Q: The target is acylphosphatase from Methanomicrobiales.

Target sequence: MAIKRSRVIAEGRVQGVGYRMFVRDLAAMYHLNGWVKNCTDGTVEVVIEGEEESVNEMIEAMYARDSYVIRVDRLITKKETPIGDTGFEIRR

Starting minibinder: PSLIEQLSPILSRQQLNVLAKQMRMVEADPEHSREFKKILRDFIREVRRRGADRMTDDQKDELIWQAFKRIGKLMNSFRRKMRALGLLPR

A: All structures and binding outcomes here are predictions, with no measurements behind them.

Q: What does Q15H, in the binder's helix 2, do?

A: It brings a large predicted gain. Histidine keeps glutamine's hydrogen bond to target D25 and adds packing against target F22 and D25, so its ring plausibly covers this patch better. Binder R13 also shifts its packing from target D66 to Y68, and binder W65 reaches target A28. This mutant becomes the parent.

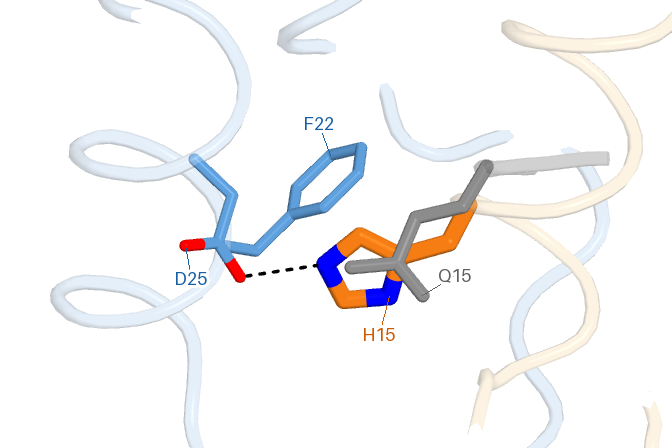
Q15H beside target F22 and D25, with the old side chain gray, the new one orange and target residues blue. Dashes in these pictures mark polar contacts in a single prediction; the text follows the consensus of the predictions, so the two can differ.

Q: What about Q14E/V18L/Q22M, on the same helix?

A: The mutant is far less likely to bind, by the model, and has no reliable pose. In the parent, Q14 lies against target F22 and S67, V18 nestles among target L26, M29 and Y30, and Q22 hydrogen-bonds to the target's M29 backbone. Methionine cannot donate that bond, though the mutations' effects cannot be separated.

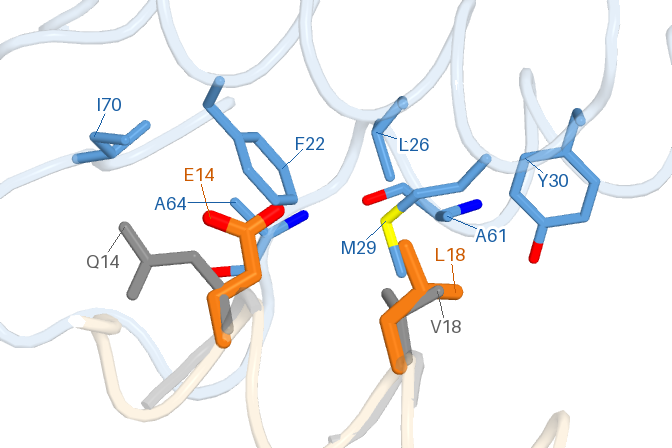
V18L and Q14E laid onto the parent's pose, near target F22, L26, M29 and Y30.

Q: And R13Q/H15V/W65H, spanning helices 2 and 4?

A: The predicted effect is strongly negative, and the binder docks differently. Its residue 13 loses target Y68, V15 meets target V69 instead of F22 and D25, and residue 65 moves from target R24 and A28 to M21, F22 and D25. Losing the polar anchors on helix 2 may allow this rearrangement.

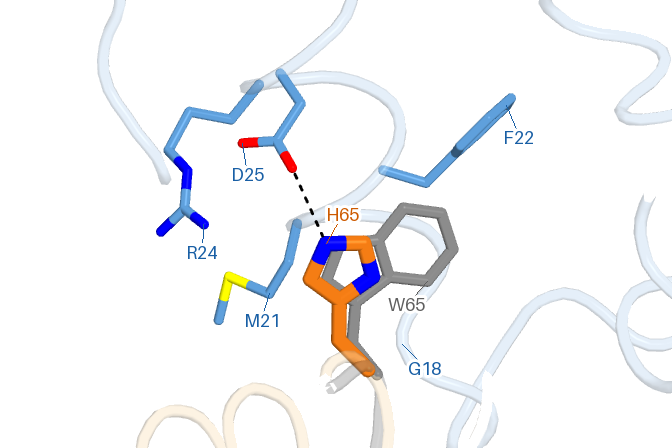
W65H near target M21, F22, R24 and D25, with the parent laid onto the mutant's pose.

Q: What does W65H do alone?

A: Predicted binding is essentially unchanged, so the parent stays. The smaller ring gives up target A28 but still rests on target R24, suggesting that tryptophan's full bulk is unnecessary. By itself, W65H therefore doesn't account for the previous loss.

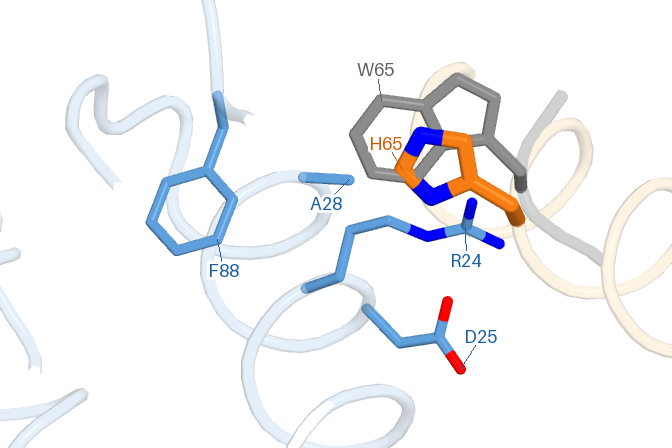
W65H with target R24, D25 and A28.

Q: How does R13F/V18M/R90I fare?

A: It gives a large predicted loss. Binder F13 lacks arginine's hydrogen bond and packing with target Y68, while M18 keeps target L26 and M29 but loses Y30. Binder Q22's bond to the target backbone and H15's packing on target F22 also disappear. The binder's loop residue R90 only grazed target M1, so the helix 2 mutations seem the likelier causes.

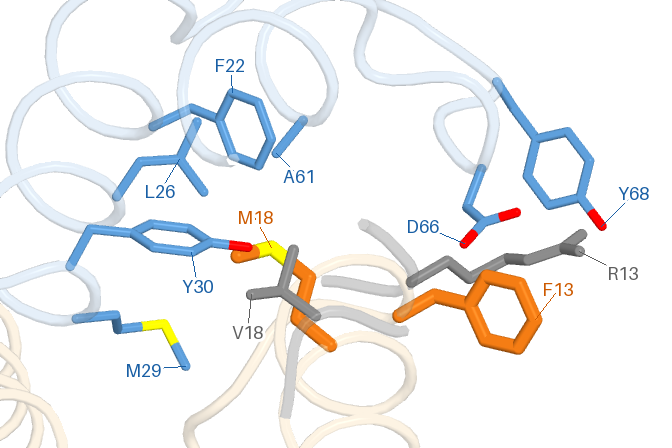
V18M and R13F with target L26, M29, Y30, D66 and Y68.

Q: What happens with Q22W/M25R/K73Q?

A: Binding becomes much less likely, by the model, and no convincing complex forms. Binder M25 and K73 only brushed target E57 and H31, respectively, whereas Q22 bonded to the target's M29 backbone. Replacing that amide with a bulky ring is a plausible cause, but it isn't isolated here.

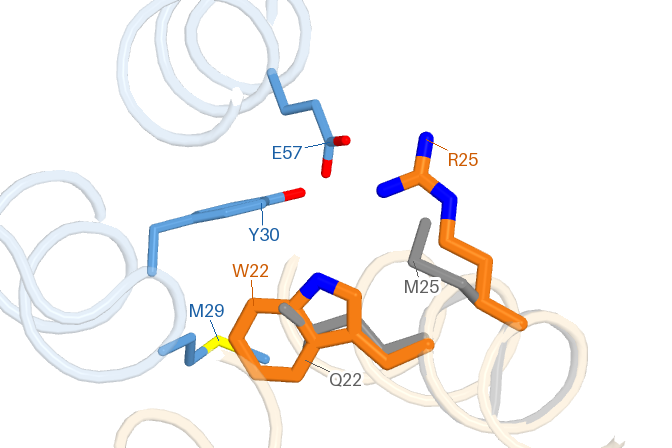
Q22W and M25R laid onto the parent's pose, near target M29, Y30 and E57.

Q: And R79K, in helix 4?

A: The predicted loss is large, and the binder's placement becomes uncertain. Its R79 formed a salt bridge with target E57. Lysine keeps the charge but has less reach and fewer hydrogen-bond donors, which may matter in this parent.

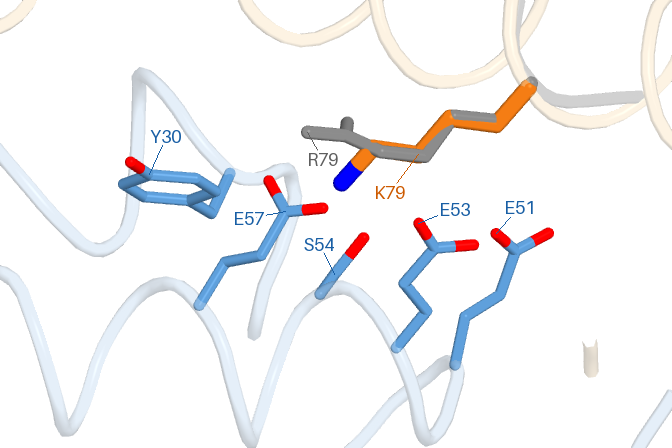
R79K laid onto the parent's pose, near target E53, S54 and E57.

Q: What comes of Q14D/V18F/K69S?

A: A strongly negative predicted effect, with no dependable pose. Phenylalanine may crowd the site that binder V18 fills among target L26, M29 and Y30, and aspartate may be too short to reproduce Q14's packing on target F22 and S67. Binder K69 had only a marginal contact with target A28.

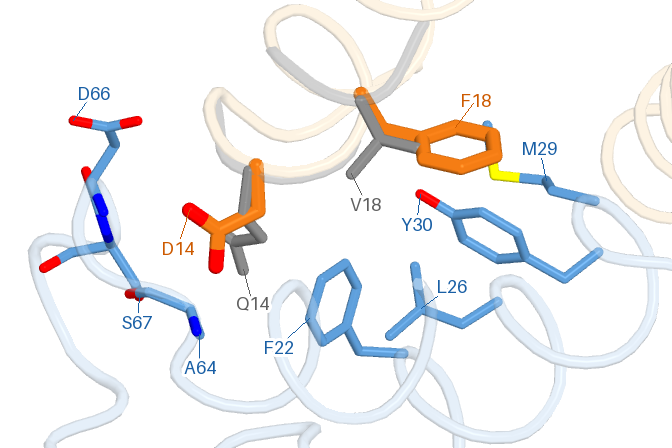
V18F and Q14D laid onto the parent's pose, near target F22, L26, M29, Y30 and S67.

Q: How about W65E/R83N/L88Y?

A: This mutant is far less likely to bind, by the model, and cannot be placed reliably. Neutral asparagine cannot replace binder R83's salt bridges to target E51 and E53, and glutamate removes the ring that covered target R24 and A28. Either could contribute. Binder L88, in a loop, only skimmed target E53.

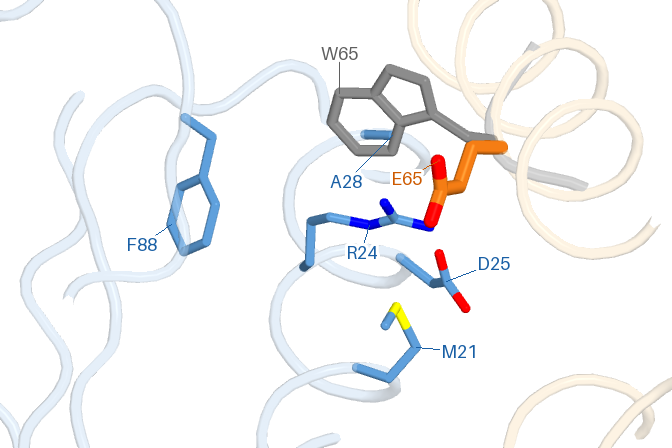
W65E laid onto the parent's pose, near target R24, D25 and A28.

Q: And V18S/F68Y/M75Q?

A: The result is a large predicted loss, without a settled pose. In the parent, V18 and F68 both pack against target M29, and M75 lightly touches it. All three mutations add polarity around that methionine, probably weakening a hydrophobic patch shared by binder helices 2 and 4.

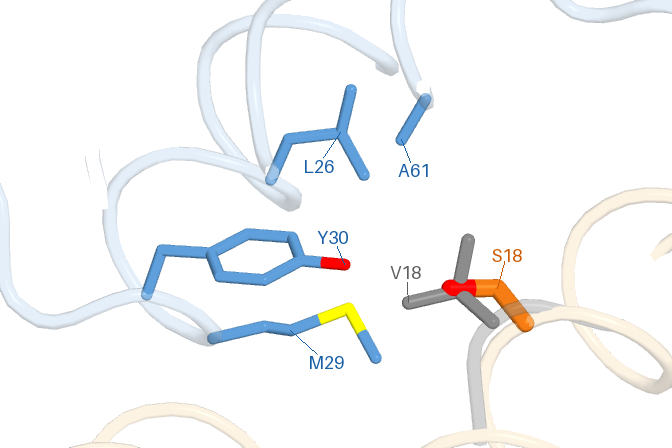
V18S laid onto the parent's pose, near target L26, M29 and Y30.

Q: What does Q14M/H15K/W65H do?

A: The predicted effect is about neutral, and the parent is kept. Binder M14 extends its packing to target A64 and D66, K15 turns the hydrogen bond with target D25 into a salt bridge, and H65 stays on target R24. Losing binder R13's packing on target Y68 and the bond from binder D61's backbone to target R24 may offset the additions.

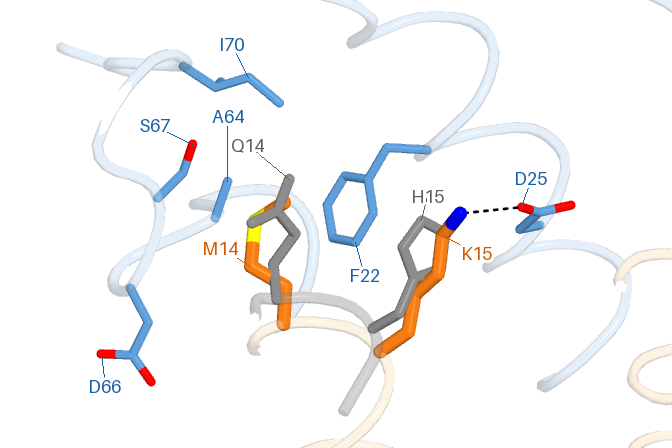
Q14M and H15K with target F22, D25, A64, D66 and S67.

Q: What about R13M/Q14H/N17D?

A: By the model, binding is much less likely, and no trustworthy pose emerges. The parent's R13, Q14 and N17 hold the target loop at Y68, S67 and D66, respectively. Methionine cannot make arginine's hydrogen bond, and aspartate would put a negative charge where asparagine bonded to target D66. Together these may release the loop.

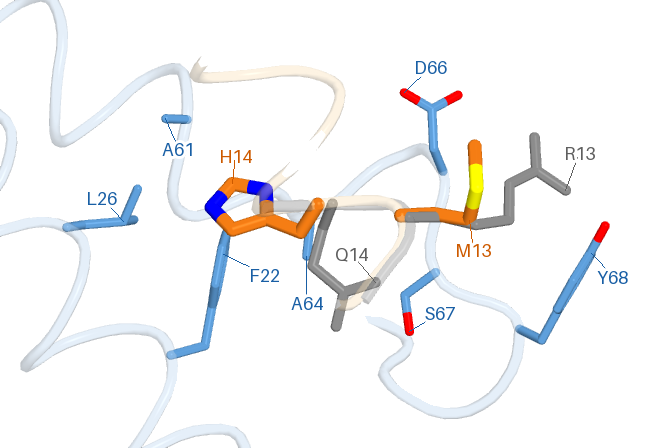
Q14H and R13M laid onto the parent's pose, near target F22, D66, S67 and Y68.

Q: And Q14E/H15R/W65H?

A: This is a predicted gain. Binder E14 keeps target F22 and S67, adding packing on A64 and a hydrogen bond to S67. Binder R15 lies against target F22 and forms a salt bridge with D25, while H65 rests on target R24 and also bonds to D25. Surrounding that aspartate with complementary partners may help, though W65H alone was neutral and the other two aren't separated. All three pass into the new parent.

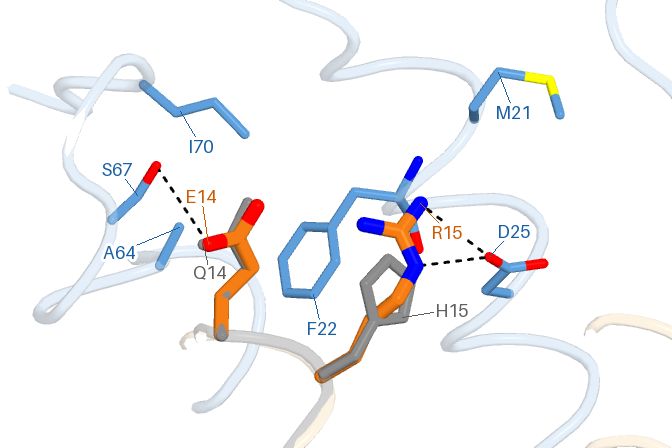
Q14E and H15R with target F22, D25, A64 and S67.

Q: How does F43L/D61I/R79K compare with that parent?

A: The predicted effect is positive, and all three mutations are carried forward. Binder residue 43, in helix 3, has no steady target contact before or after. Binder I61 only grazes target M21, where aspartate packed, and neighbouring E62 gains a salt bridge to target R24. Binder K79 preserves arginine's links to target S54 and E57. Since R79K alone was a large predicted loss in the earlier parent, its effect appears to depend on the surrounding sequence; the contacts don't show why.

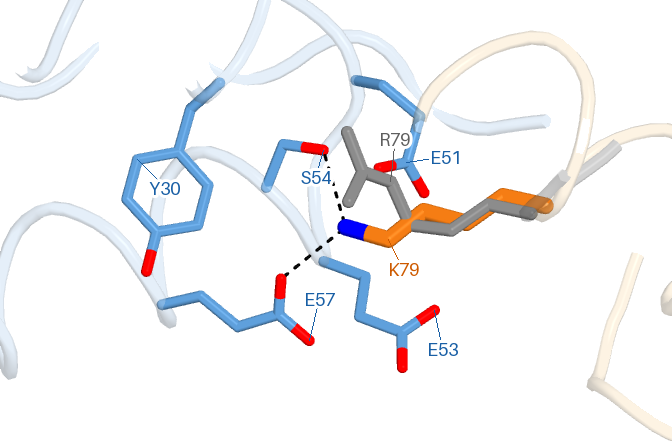
R79K with target E53, S54 and E57.

Q: What does E14W do?

A: It causes a large predicted loss. Tryptophan still meets target F22 and S67 and trades A64 for D66, but the hydrogen bond to S67 goes. Binder R15 also comes off target F22, suggesting that the bulky ring disturbs its neighbour.

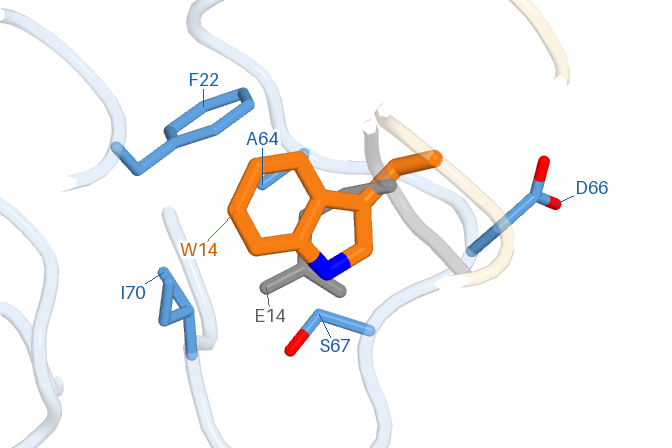
E14W with target F22, A64, D66 and S67.

Q: And Q22W by itself?

A: The mutant is far less likely to bind, by the model. Tryptophan packs against target M29 and Y30 but forfeits glutamine's bond to the M29 backbone. Further along the helix, binder R13 loses target Y68, and E14 leaves target F22 and approaches the like-charged target D66. That backbone bond may help keep helix 2 aligned.

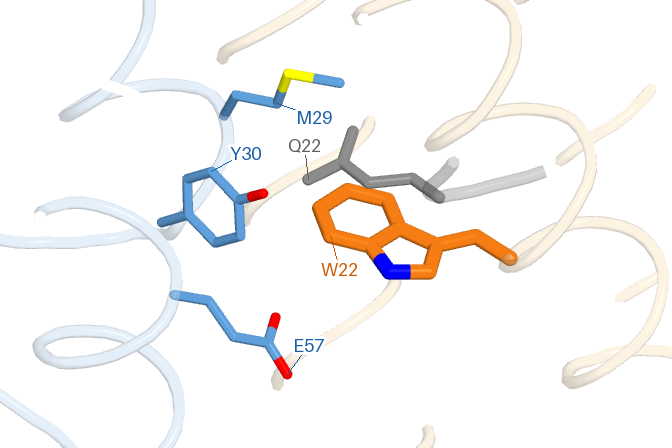
Q22W with target M29, Y30 and E57.

Q: What about L88Q, in the binder's terminal loop?

A: There is no appreciable predicted change, and the parent stays. Leucine barely reached target E53 and glutamine has no lasting contact, consistent with a peripheral position.

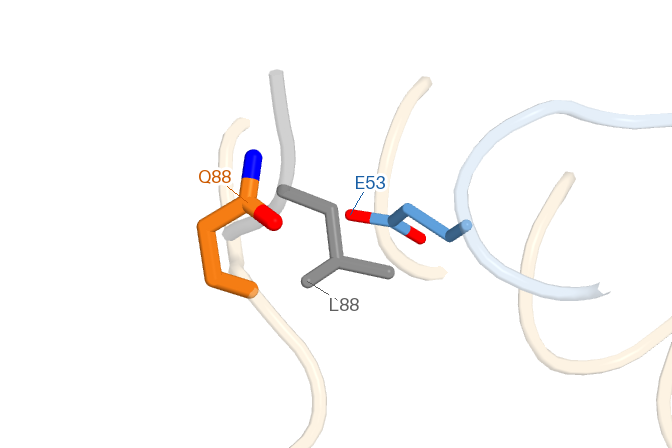
L88Q with target E53.

Q: How does V18K/F68N/G72W fare?

A: Its predicted effect is strongly negative, leaving the pose unresolved. Lysine would bring charge among target L26, M29 and Y30, and asparagine removes the ring lying on target D25 and M29. Binder G72 sits close to target residues A28 through H31, where tryptophan may not fit. Any of these could be responsible.

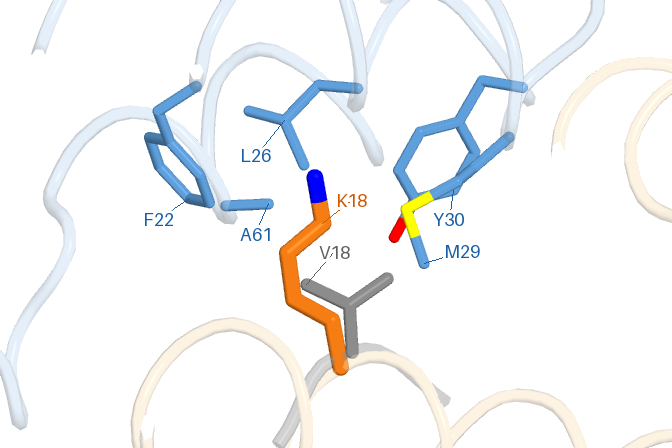
V18K laid onto the parent's pose, near target L26, M29 and Y30.

Q: And L19W/Q22I/F68G?

A: A large predicted loss, with a shifted pose. Binder W19 and I22 both touch target M29, but isoleucine cannot bond to its backbone, and glycine leaves almost none of F68's packing. Binder V18 also loses target M29, and E62 its salt bridge to target R24. Extra bulk at binder position 19 apparently doesn't compensate.

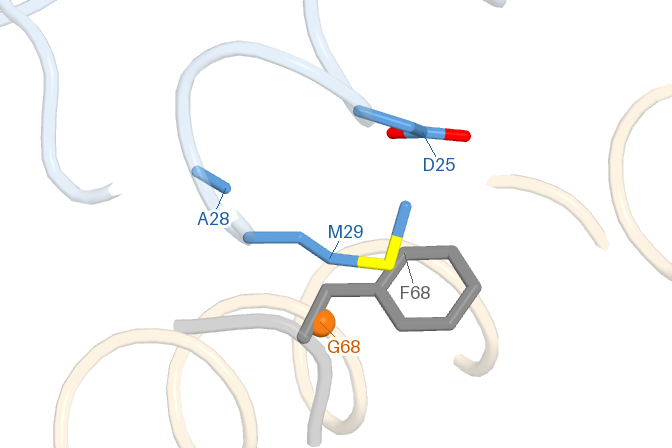
F68G with target D25, A28 and M29.

Q: Which design comes out best overall?

A: The current parent, carrying Q14E/Q15R/F43L/D61I/W65H/R79K. By the model, it is far more likely to bind than the starting design, and its interface is predicted with confidence.

Final sequence: PSLIEQLSPILSRERLNVLAKQMRMVEADPEHSREFKKILRDLIREVRRRGADRMTDDQKIELIHQAFKRIGKLMNSFKRKMRALGLLPR

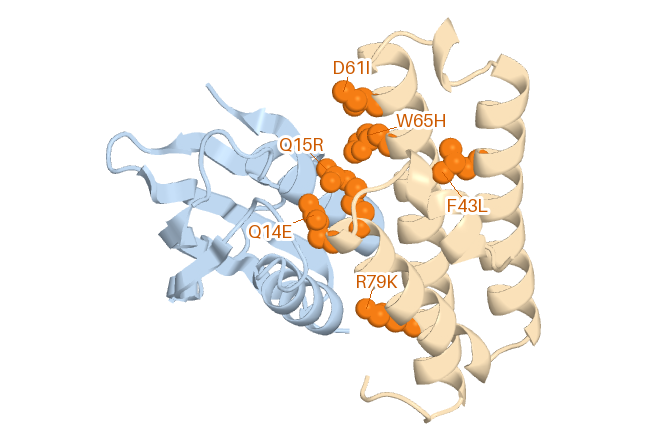
The final complex, with the target pale blue, the binder pale orange and side chains that differ from the start as orange spheres.

Q: What does this target want from a binder?

A: The predictions favor a hydrophobic centre around target M29, built from a compact valine at binder position 18, leucine at 19 and phenylalanine at 68, with binder Q22 bonding to the target backbone.

Around that centre, they favor complementary polar groups. Binder position 15 suits histidine, lysine or arginine, which can both cover target F22 and bond to D25, and position 65 suits a ring against target R24. Binder R13, E14 and N17 hold the target loop from D66 to Y68, although glutamine and methionine are also accommodated at 14. Binder E62 pairs with target R24, and positive side chains at 79 and 83 meet target E57, E51 and E53.

The predictions disfavor tryptophan at binder positions 14 and 22. On the weaker evidence of combined mutations, they also disfavor enlarging V18, making the centre polar, and stripping the bonding groups from binder positions 13, 15, 17 or 83. Even a conservative swap such as R79K is tolerated in one sequence and costly in another, by the model.